# Changing a nanobody against the PpiC domain of PrsA

The target was the PpiC domain of the foldase PrsA from Caldanaerobacter subterraneus subsp. tengcongensis.

Target sequence: FEVMRARHILVADEKTAEDIYQRLMKGEDFAALAKEYSIDTATKDNGGDLGEFPHGVMVPEFEEAAFSLKLGEISKPVKTQYGYHIIKSEG

Starting nanobody, numbered sequentially along the chain: QLQLVESGGGLVQAGGSMRLSCAASGSISGYDFGWHRQAPGKQRELVAAILGDYTIYDDSVKGRFTISRDNTKNTVYLQMNSLKVEDTAVYYCARISVPLPRNDYWGQGTQVTVSS

Computed backbone of the complex, before any changes:
């Protein structure tokens, strides 16, 4: 069974997501950006942490992107019914 | 254990209005909520969500439905205006874990029936 751990930042619009992605690529702290910008109130104050999850439990667009990431890799913005996600693989 | 109890459903004529309430047994501050619906023979679908101050609506209800919350009353609302027969469904309140719907916590649902 494939299991991974990830964190995310969720924002309402693509431009904001792209700006956050670029700032992360320049080395800004994921947890700090999640706290400042994420609209996901359940995870924003805990670094965007989603814990561990198996395949088959996420909304499809998120899952496809998350499981394609190498450990420590950060996704480009991913559109779901909730907005735009930036995903970081934690293992 | 968190309990979510929906109320306010019933029979309404097309064009009418109805407000659903979702009373939580504990604090709703710091959590995200959604209203979902399931029509006969269909899968449960997201109707509206409230993530902090940000609201999300399915295209079929934009401009007609409004999700809101009152943290002091631990209650989430769905105001439904200009109701259509196709809005007939069981409506569920959920505490949602975006993007992990498996971790969502659900109420028992309330029936909304829109007659022509």
């Amino acid at each position: 069974f494939e299991v991974m751990r990830a964190r995310h930042i969720l924002v309402a619009d693509e431009k904001t997501a792209e700006d956050i992605y670029q700032r992360l690529m320049k080395g800004e702290d994921f947890a700090a950006l999640a706290k400042e910008y994420s609209i996901d109130t359940a995870t924003k104050d805990n670094g965007g942490d989603l814990g561990e999850f198996p395949h088959g439990v996420m909304v499809p667009e998120f899952e496809e992107a998350a499981f394609s990431l190498k450990l420590g890799e950060i996704s480009k913005p991913v559109k779901t019914q909730y907005g735009y996600h930036i995903i970081k693989s934690e293992g | 254990q968190l309990q979510l109890v929906e109320s306010g459903g019933g029979l309404v004529q097309a064009g009418g209005s109805m407000r659903l309430s979702c009373a939580a047994s504990g604090s709703i501050s710091g959590y995200d909520f959604g209203w979902h619906r399931q029509a006969p023979g269909k899968q449960r679908e997201l109707v509206a969500a409230i993530l902090g101050d940000y609201t999300i609506y399915d295209d079929s209800v934009k401009g007609r439905f409004t999700i809101s919350r009152d943290n002091t009353k631990n209650t989430v609302y769905l105001q439904m205006n200009s109701l259509k027969v196709e809005d007939t469904a069981v409506y569920y309140c959920a505490r949602i874990s975006v993007p992990l719907p498996r971790n969502d916590y659900w109420g028992q649902g309330t029936q909304v029936t829109v007659s022509s």

All structures and effects described here were computed, not measured in experiments.

## 1. Val98→Pro

With Val98→Pro present, the binder's hold was predicted to loosen. Val98, in CDR3, had rested against the target's Tyr82. The variant could not be placed reliably on the target, so its contacts were unknown, and the starting design remained the template.

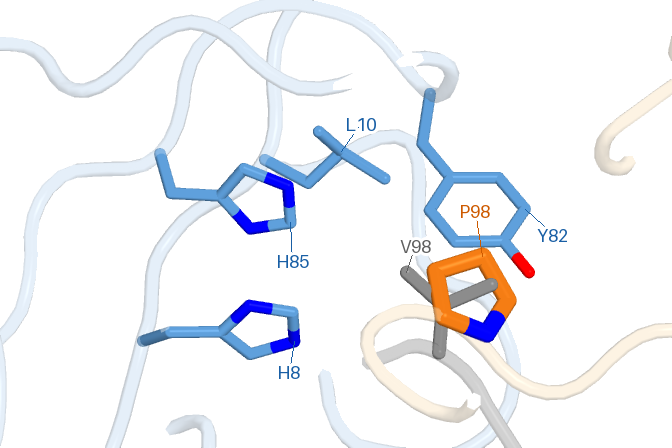
Val98→Pro, with the old side chain gray, the new one orange, and target residues His8, Leu10, Tyr82 and His85 blue. These views use one predicted model apiece and draw its polar contacts as dashes; the text counts only contacts that most of the models share.

## 2. Val98→Tyr

Under Val98→Tyr, predicted affinity fell sharply, and the change was dropped. No dependable binding arrangement emerged. Perhaps the space beside the target's Tyr82 suited a compact valine better than a large aromatic ring.

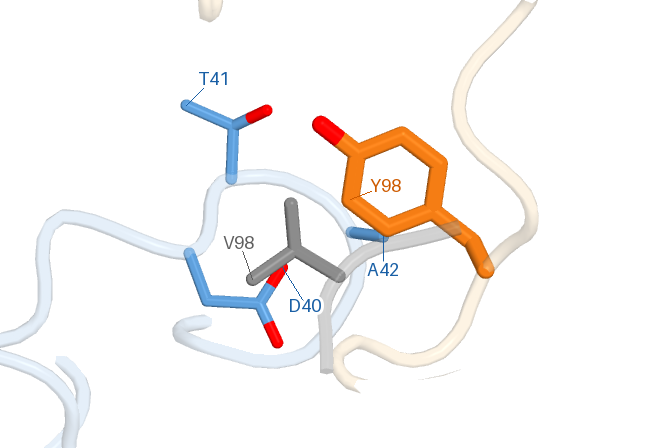
Val98→Tyr, with the old binder overlaid on the new pose, and target residues Asp40, Thr41 and Ala42.

## 3. Ile96→Glu + Arg102→Phe

Predicted affinity after Ile96→Glu + Arg102→Phe was about unchanged, so the template stayed. Glu96 hydrogen-bonded to the target's Tyr82, which isoleucine had only grazed. However, Phe102 gave up arginine's contact with target Val57, and the binder's Leu46 lost Tyr82. Gains and losses may have cancelled.

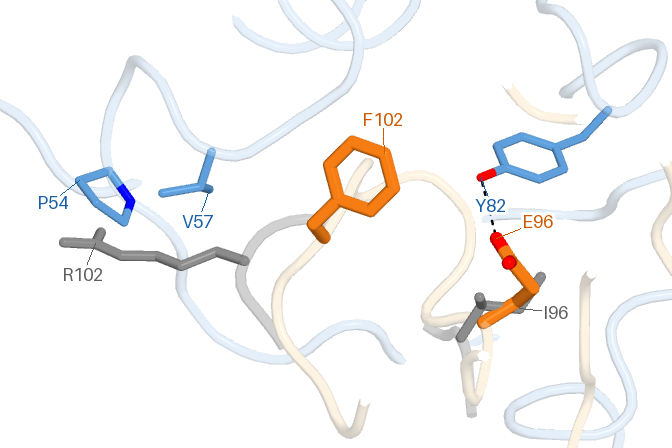
Ile96→Glu + Arg102→Phe with target residues Pro54, Val57 and Tyr82.

## 4. Asp32→His + Ile56→Tyr + Arg102→Trp

Asp32→His + Ile56→Tyr + Arg102→Trp left a roughly equal binder in the model and was not kept. In CDR1, His32 replaced a like-charge pairing with the target's Asp40 by a hydrogen bond. In CDR2, Tyr56 met target Gln81 instead of Tyr82, while Trp102 retained target Val57. Other binder residues gained contacts, but Leu46 lost both Gln81 and Tyr82, possibly offsetting any benefit.

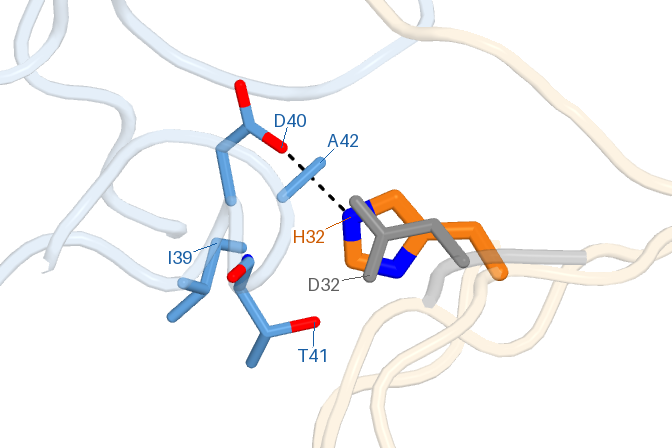
Asp32→His with target residues Ile39, Asp40, Thr41 and Ala42.

## 5. Pro99→Lys

Taken on its own, Pro99→Lys was predicted to disfavor binding and was discarded. Pro99 had nestled against the target's Leu50, Met58 and Phe62, with a backbone-to-backbone hydrogen bond to Val59. The variant had no trustworthy placement, but a flexible, charged lysine would plausibly suit that hydrophobic patch poorly.

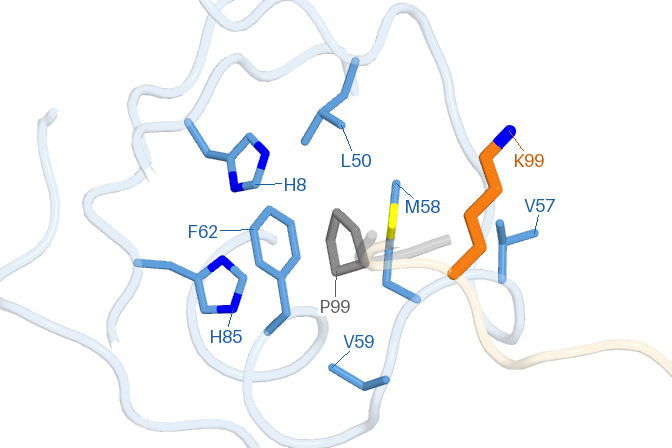
Pro99→Lys with target residues including Leu50, Met58, Val59 and Phe62.

## 6. Gly52→Tyr

Gly52→Tyr seemed to hurt modelled binding, and the template stood. The new CDR2 ring leaned on the target's Thr41, which glycine had scarcely reached, and the binder's Val98 picked up target Leu10. These added contacts did not explain the decline.

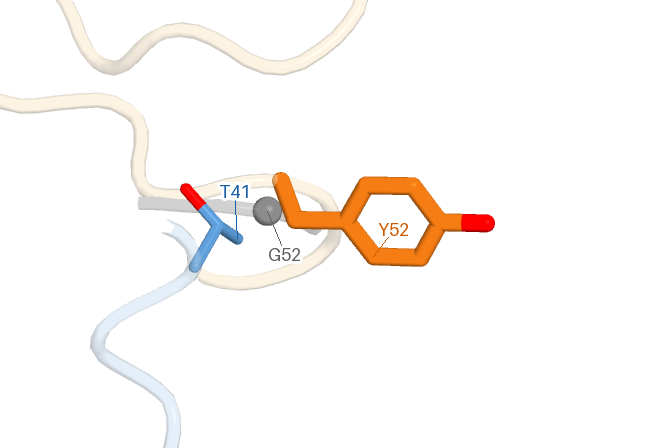
Gly52→Tyr with the target's Thr41.

## 7. Arg102→Ser + Asn103→Tyr

With Arg102→Ser + Asn103→Tyr in place, the binder's hold was predicted to tighten, and this variant became the template. Ser102 lost arginine's contact with the target's Val57, but Tyr103 hydrogen-bonded to target Gln81 and Tyr82, where asparagine had found no consistent partner. Tyrosine's longer reach may have helped, although neither change was tested alone.

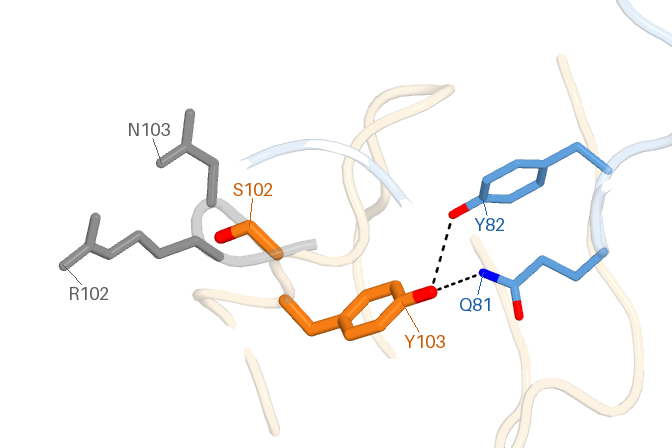
Arg102→Ser + Asn103→Tyr, with the old binder overlaid on the new pose, and target residues Gln81 and Tyr82.

## 8. Leu100→Ser

Under Leu100→Ser, computed affinity edged upward, and the change joined the template. Serine kept leucine's contacts with the target's Val57 and Met58, though not its backbone hydrogen bond to Tyr82. Next door, the binder's Pro99 gained target Tyr82 and His85, suggesting that a smaller side chain let the loop settle differently.

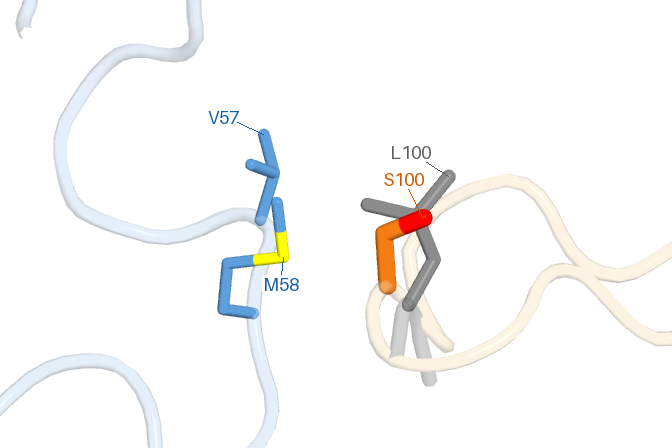
Leu100→Ser with target residues Val57 and Met58.

## 9. Gly52→Asp + Tyr54→Glu + Val98→Pro

Predicted affinity after Gly52→Asp + Tyr54→Glu + Val98→Pro was greatly reduced, and none was kept. In the template, Gly52 brushed the target's Thr41, Tyr54 lay against its Ile39, and Val98 against its Tyr82. The variant could not be positioned with confidence. Two acidic groups near hydrophobic Ile39 may have compounded the proline's cost.

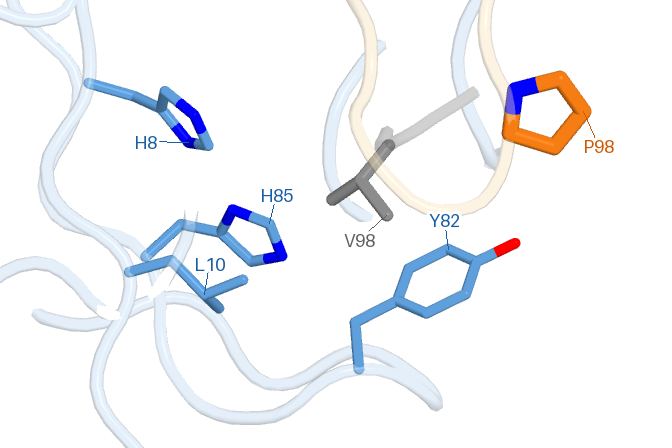
Val98→Pro with target residues His8, Leu10, Tyr82 and His85.

## 10. Gly30→Asp + Val98→Pro

Gly30→Asp + Val98→Pro left a weaker predicted binder, so the template was retained. Position 30 made no lasting contact either way. Pro98 touched the target's Leu10 as well as Tyr82, but despite some nearby gains, Pro99 lost target Tyr82 and His85, and Ser100 lost target Met58. Adjacent prolines may have distorted the binder's loop.

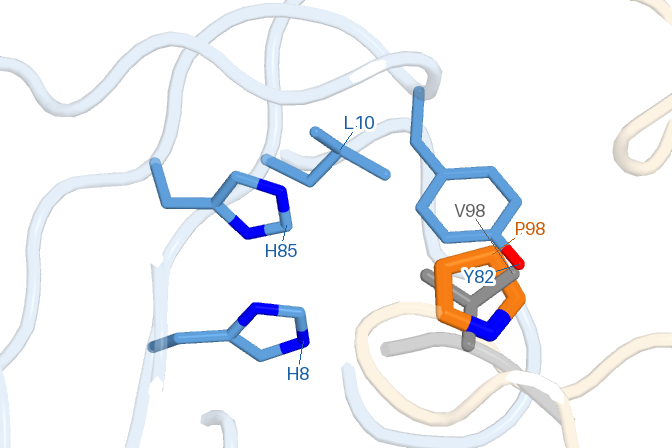
Val98→Pro alongside the target's His8, Leu10, Tyr82 and His85.

## 11. Gly30→Asp + Tyr54→Val + Asp104→Asn

Taken together, Gly30→Asp + Tyr54→Val + Asp104→Asn were predicted to favor binding, and all three entered the template. Val54 preserved the contact with the target's Ile39, Asp30 just grazed its Thr41, and position 104 still had no regular partner.

The binder's Asp32 gained packing against Thr41 and a hydrogen bond to that residue's backbone, while CDR3 shed contacts with target Met58 and Gly56. A closer fit at Thr41 could account for the improvement, but no single change could be credited.

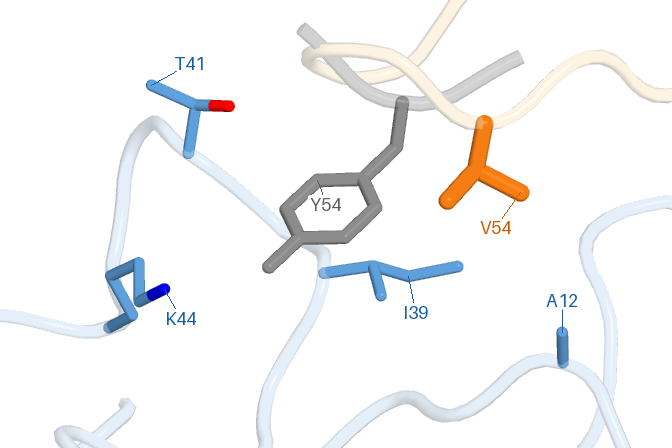
Tyr54→Val with target residues Ala12, Ile39, Thr41 and Lys44.

## 12. Ile96→Leu + Val98→Pro

Ile96→Leu + Val98→Pro seemed to hurt predicted binding badly and was set aside. Ile96 had made no stable contact, whereas Val98 sat against the target's Tyr82. With no reliable complex to inspect, only the earlier variants pointed toward the proline.

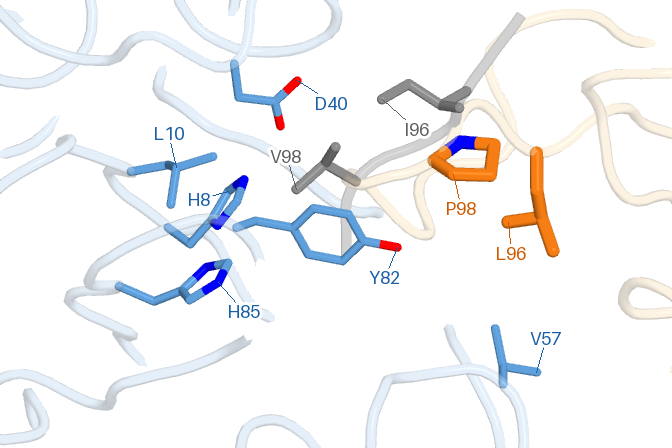
Ile96→Leu + Val98→Pro with target residues including Leu10, Tyr82 and His85.

## 13. Asp32→Val + Pro101→Arg + Ser102→Ile

With Asp32→Val + Pro101→Arg + Ser102→Ile, the binder's hold was expected to loosen considerably, so the template stayed. Arg101 added hydrogen bonds to the target's backbone from Gly56 to Met58, and Ile102 kept target Val57. But Val32 lost aspartate's hydrogen bonds to target Thr41, and the binder's Leu46 and Pro99 both came off target Tyr82. Those losses, or the missing rigidity of Pro101, may have outweighed the new bonds.

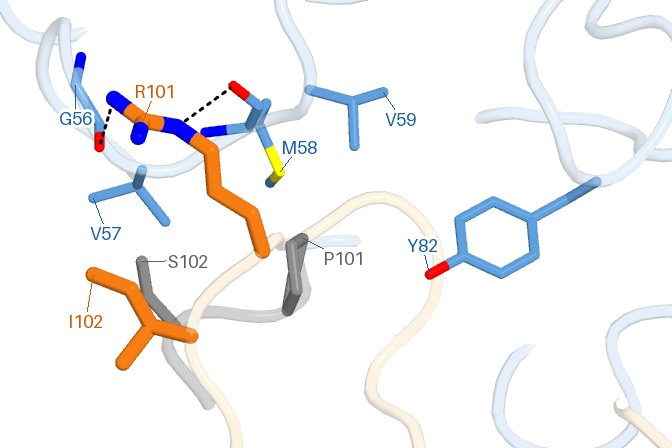
Pro101→Arg + Ser102→Ile with target residues Gly56, Val57, Met58, Val59 and Tyr82.

## 14. Ile56→Leu

Under Ile56→Leu, modelled affinity hardly moved, and isoleucine was retained. Leucine kept the target's Tyr82 and also reached its Ala12, while the binder's Ser102 lost target Val57. Either hydrophobic side chain seemed acceptable here.

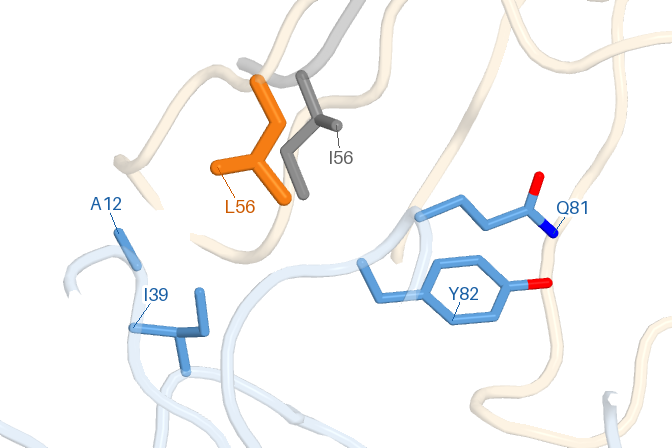
Ile56→Leu with target residues Ala12, Ile39, Gln81 and Tyr82.

## 15. Ser97→Arg + Val98→Pro

Computed affinity after Ser97→Arg + Val98→Pro was reduced, and the pair was dropped. Neither residue at 97 engaged the target consistently. Pro98 added target Leu10, and the loop's backbone gained hydrogen bonds to target Tyr82. Yet the binder's Pro99 slipped off Tyr82 and His85, again suggesting a rearranged loop.

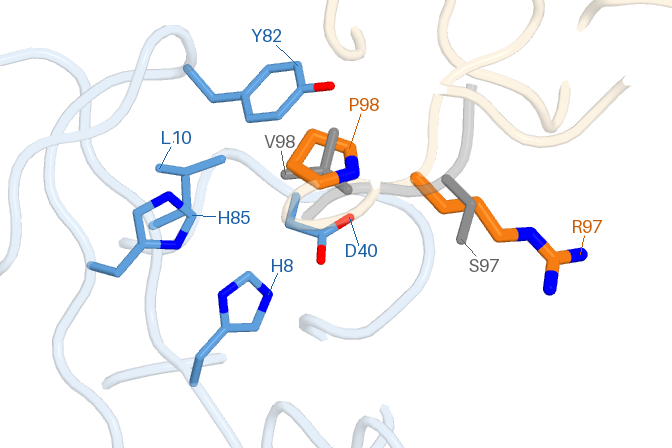
Ser97→Arg + Val98→Pro with target residues including Leu10, Asp40 and Tyr82.

## 16. Ile96→Leu + Ser102→Gly

Ile96→Leu + Ser102→Gly left an about equally good predicted binder, and the template was unchanged. Position 96 still lacked a steady partner, and Gly102 only skimmed the target's Val57, where serine had packed. That contact probably contributed little.

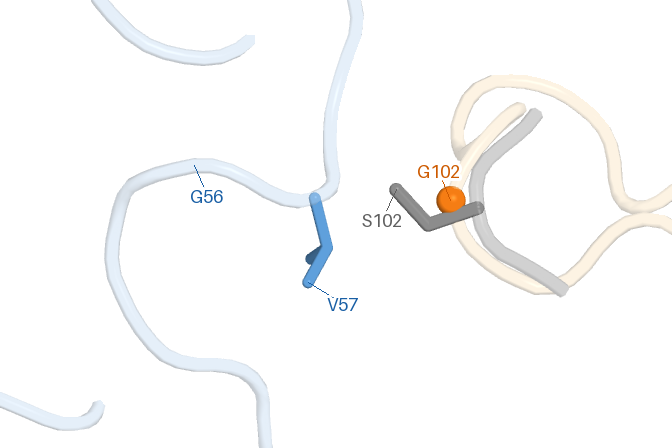
Ser102→Gly with target residues Gly56 and Val57.

## 17. Asp32→Leu + Pro99→Ile + Tyr103→Leu

As a group, Asp32→Leu + Pro99→Ile + Tyr103→Leu was predicted to disfavor binding strongly and was discarded. Asp32 had hydrogen-bonded to the target's Thr41, Pro99 had occupied its hydrophobic patch, and Tyr103 by then rested on its Val57. The variant's placement was too uncertain to show which replacement mattered most.

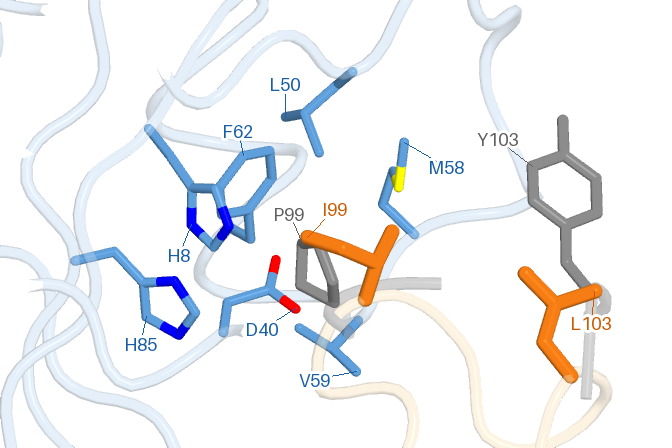
Pro99→Ile + Tyr103→Leu with target residues including Leu50, Met58, Phe62 and His85.

## 18. Val98→Pro

Val98→Pro, alone on the updated template, seemed to hurt modelled binding severely and was not kept. Pro98 held the target's Tyr82 and added its Leu10. Despite other gains, the binder's Pro99 lost Tyr82, and its Asp32 lost packing and a hydrogen bond at target Thr41. Proline restricts the backbone and lacks an amide hydrogen, which may explain why it fared poorly here on every template.

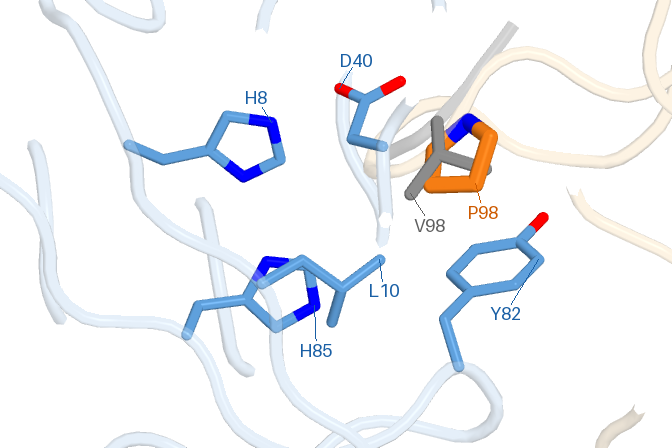
Val98→Pro with target residues His8, Leu10, Asp40, Tyr82 and His85.

## The best design and what this target wants

Variant 11 was the best overall, carrying Gly30→Asp + Tyr54→Val + Leu100→Ser + Arg102→Ser + Asn103→Tyr + Asp104→Asn. It was predicted to bind far better than the starting design, with moderate confidence in the modelled interface.

Final sequence: QLQLVESGGGLVQAGGSMRLSCAASGSISDYDFGWHRQAPGKQRELVAAILGDVTIYDDSVKGRFTISRDNTKNTVYLQMNSLKVEDTAVYYCARISVPSPSYNYWGQGTQVTVSS

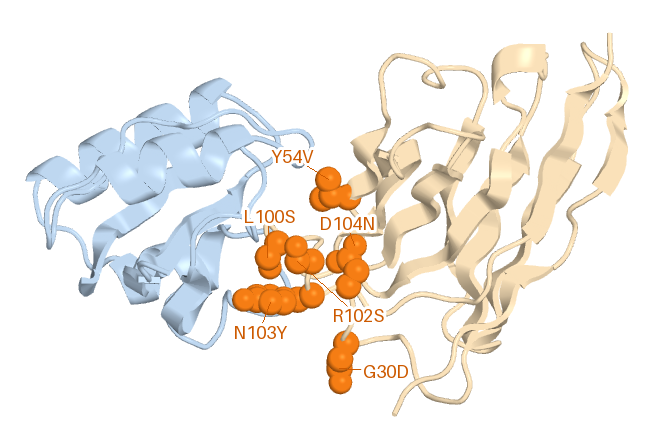
The final complex, with the target pale blue, the binder pale orange and side chains that differ from the start as orange spheres.

The predictions favored an interface centered on CDR3. Pro99 sat against the target's Leu50, Met58, Phe62, Tyr82 and His85 and bonded to the backbone of its Val59. Around that proline, the preferred binder residues were a compact valine at 98, a small serine at 100 by a slight margin, and proline at 101, though the last was never changed alone. Tyr103 was favored together with Ser102, both ending up against target Val57.

Outside CDR3, the favored design paired a hydrogen-bonding residue at 32 with target Thr41. Hydrophobic Leu51 and Val54 covered target Ile39, while Leu46 and Ile56 met target Tyr82. Binder positions 56, 96 and 102 appeared fairly tolerant.

The predictions argued against proline or tyrosine at 98, lysine at 99 and tyrosine at 52. From combined changes only, they also cautioned against aliphatic residues at 32 and acidic ones at 52 and 54. Extra contacts alone were a poor guide: the favored variants preserved both the seating of Pro99 and the hydrogen bonding to the target's Thr41.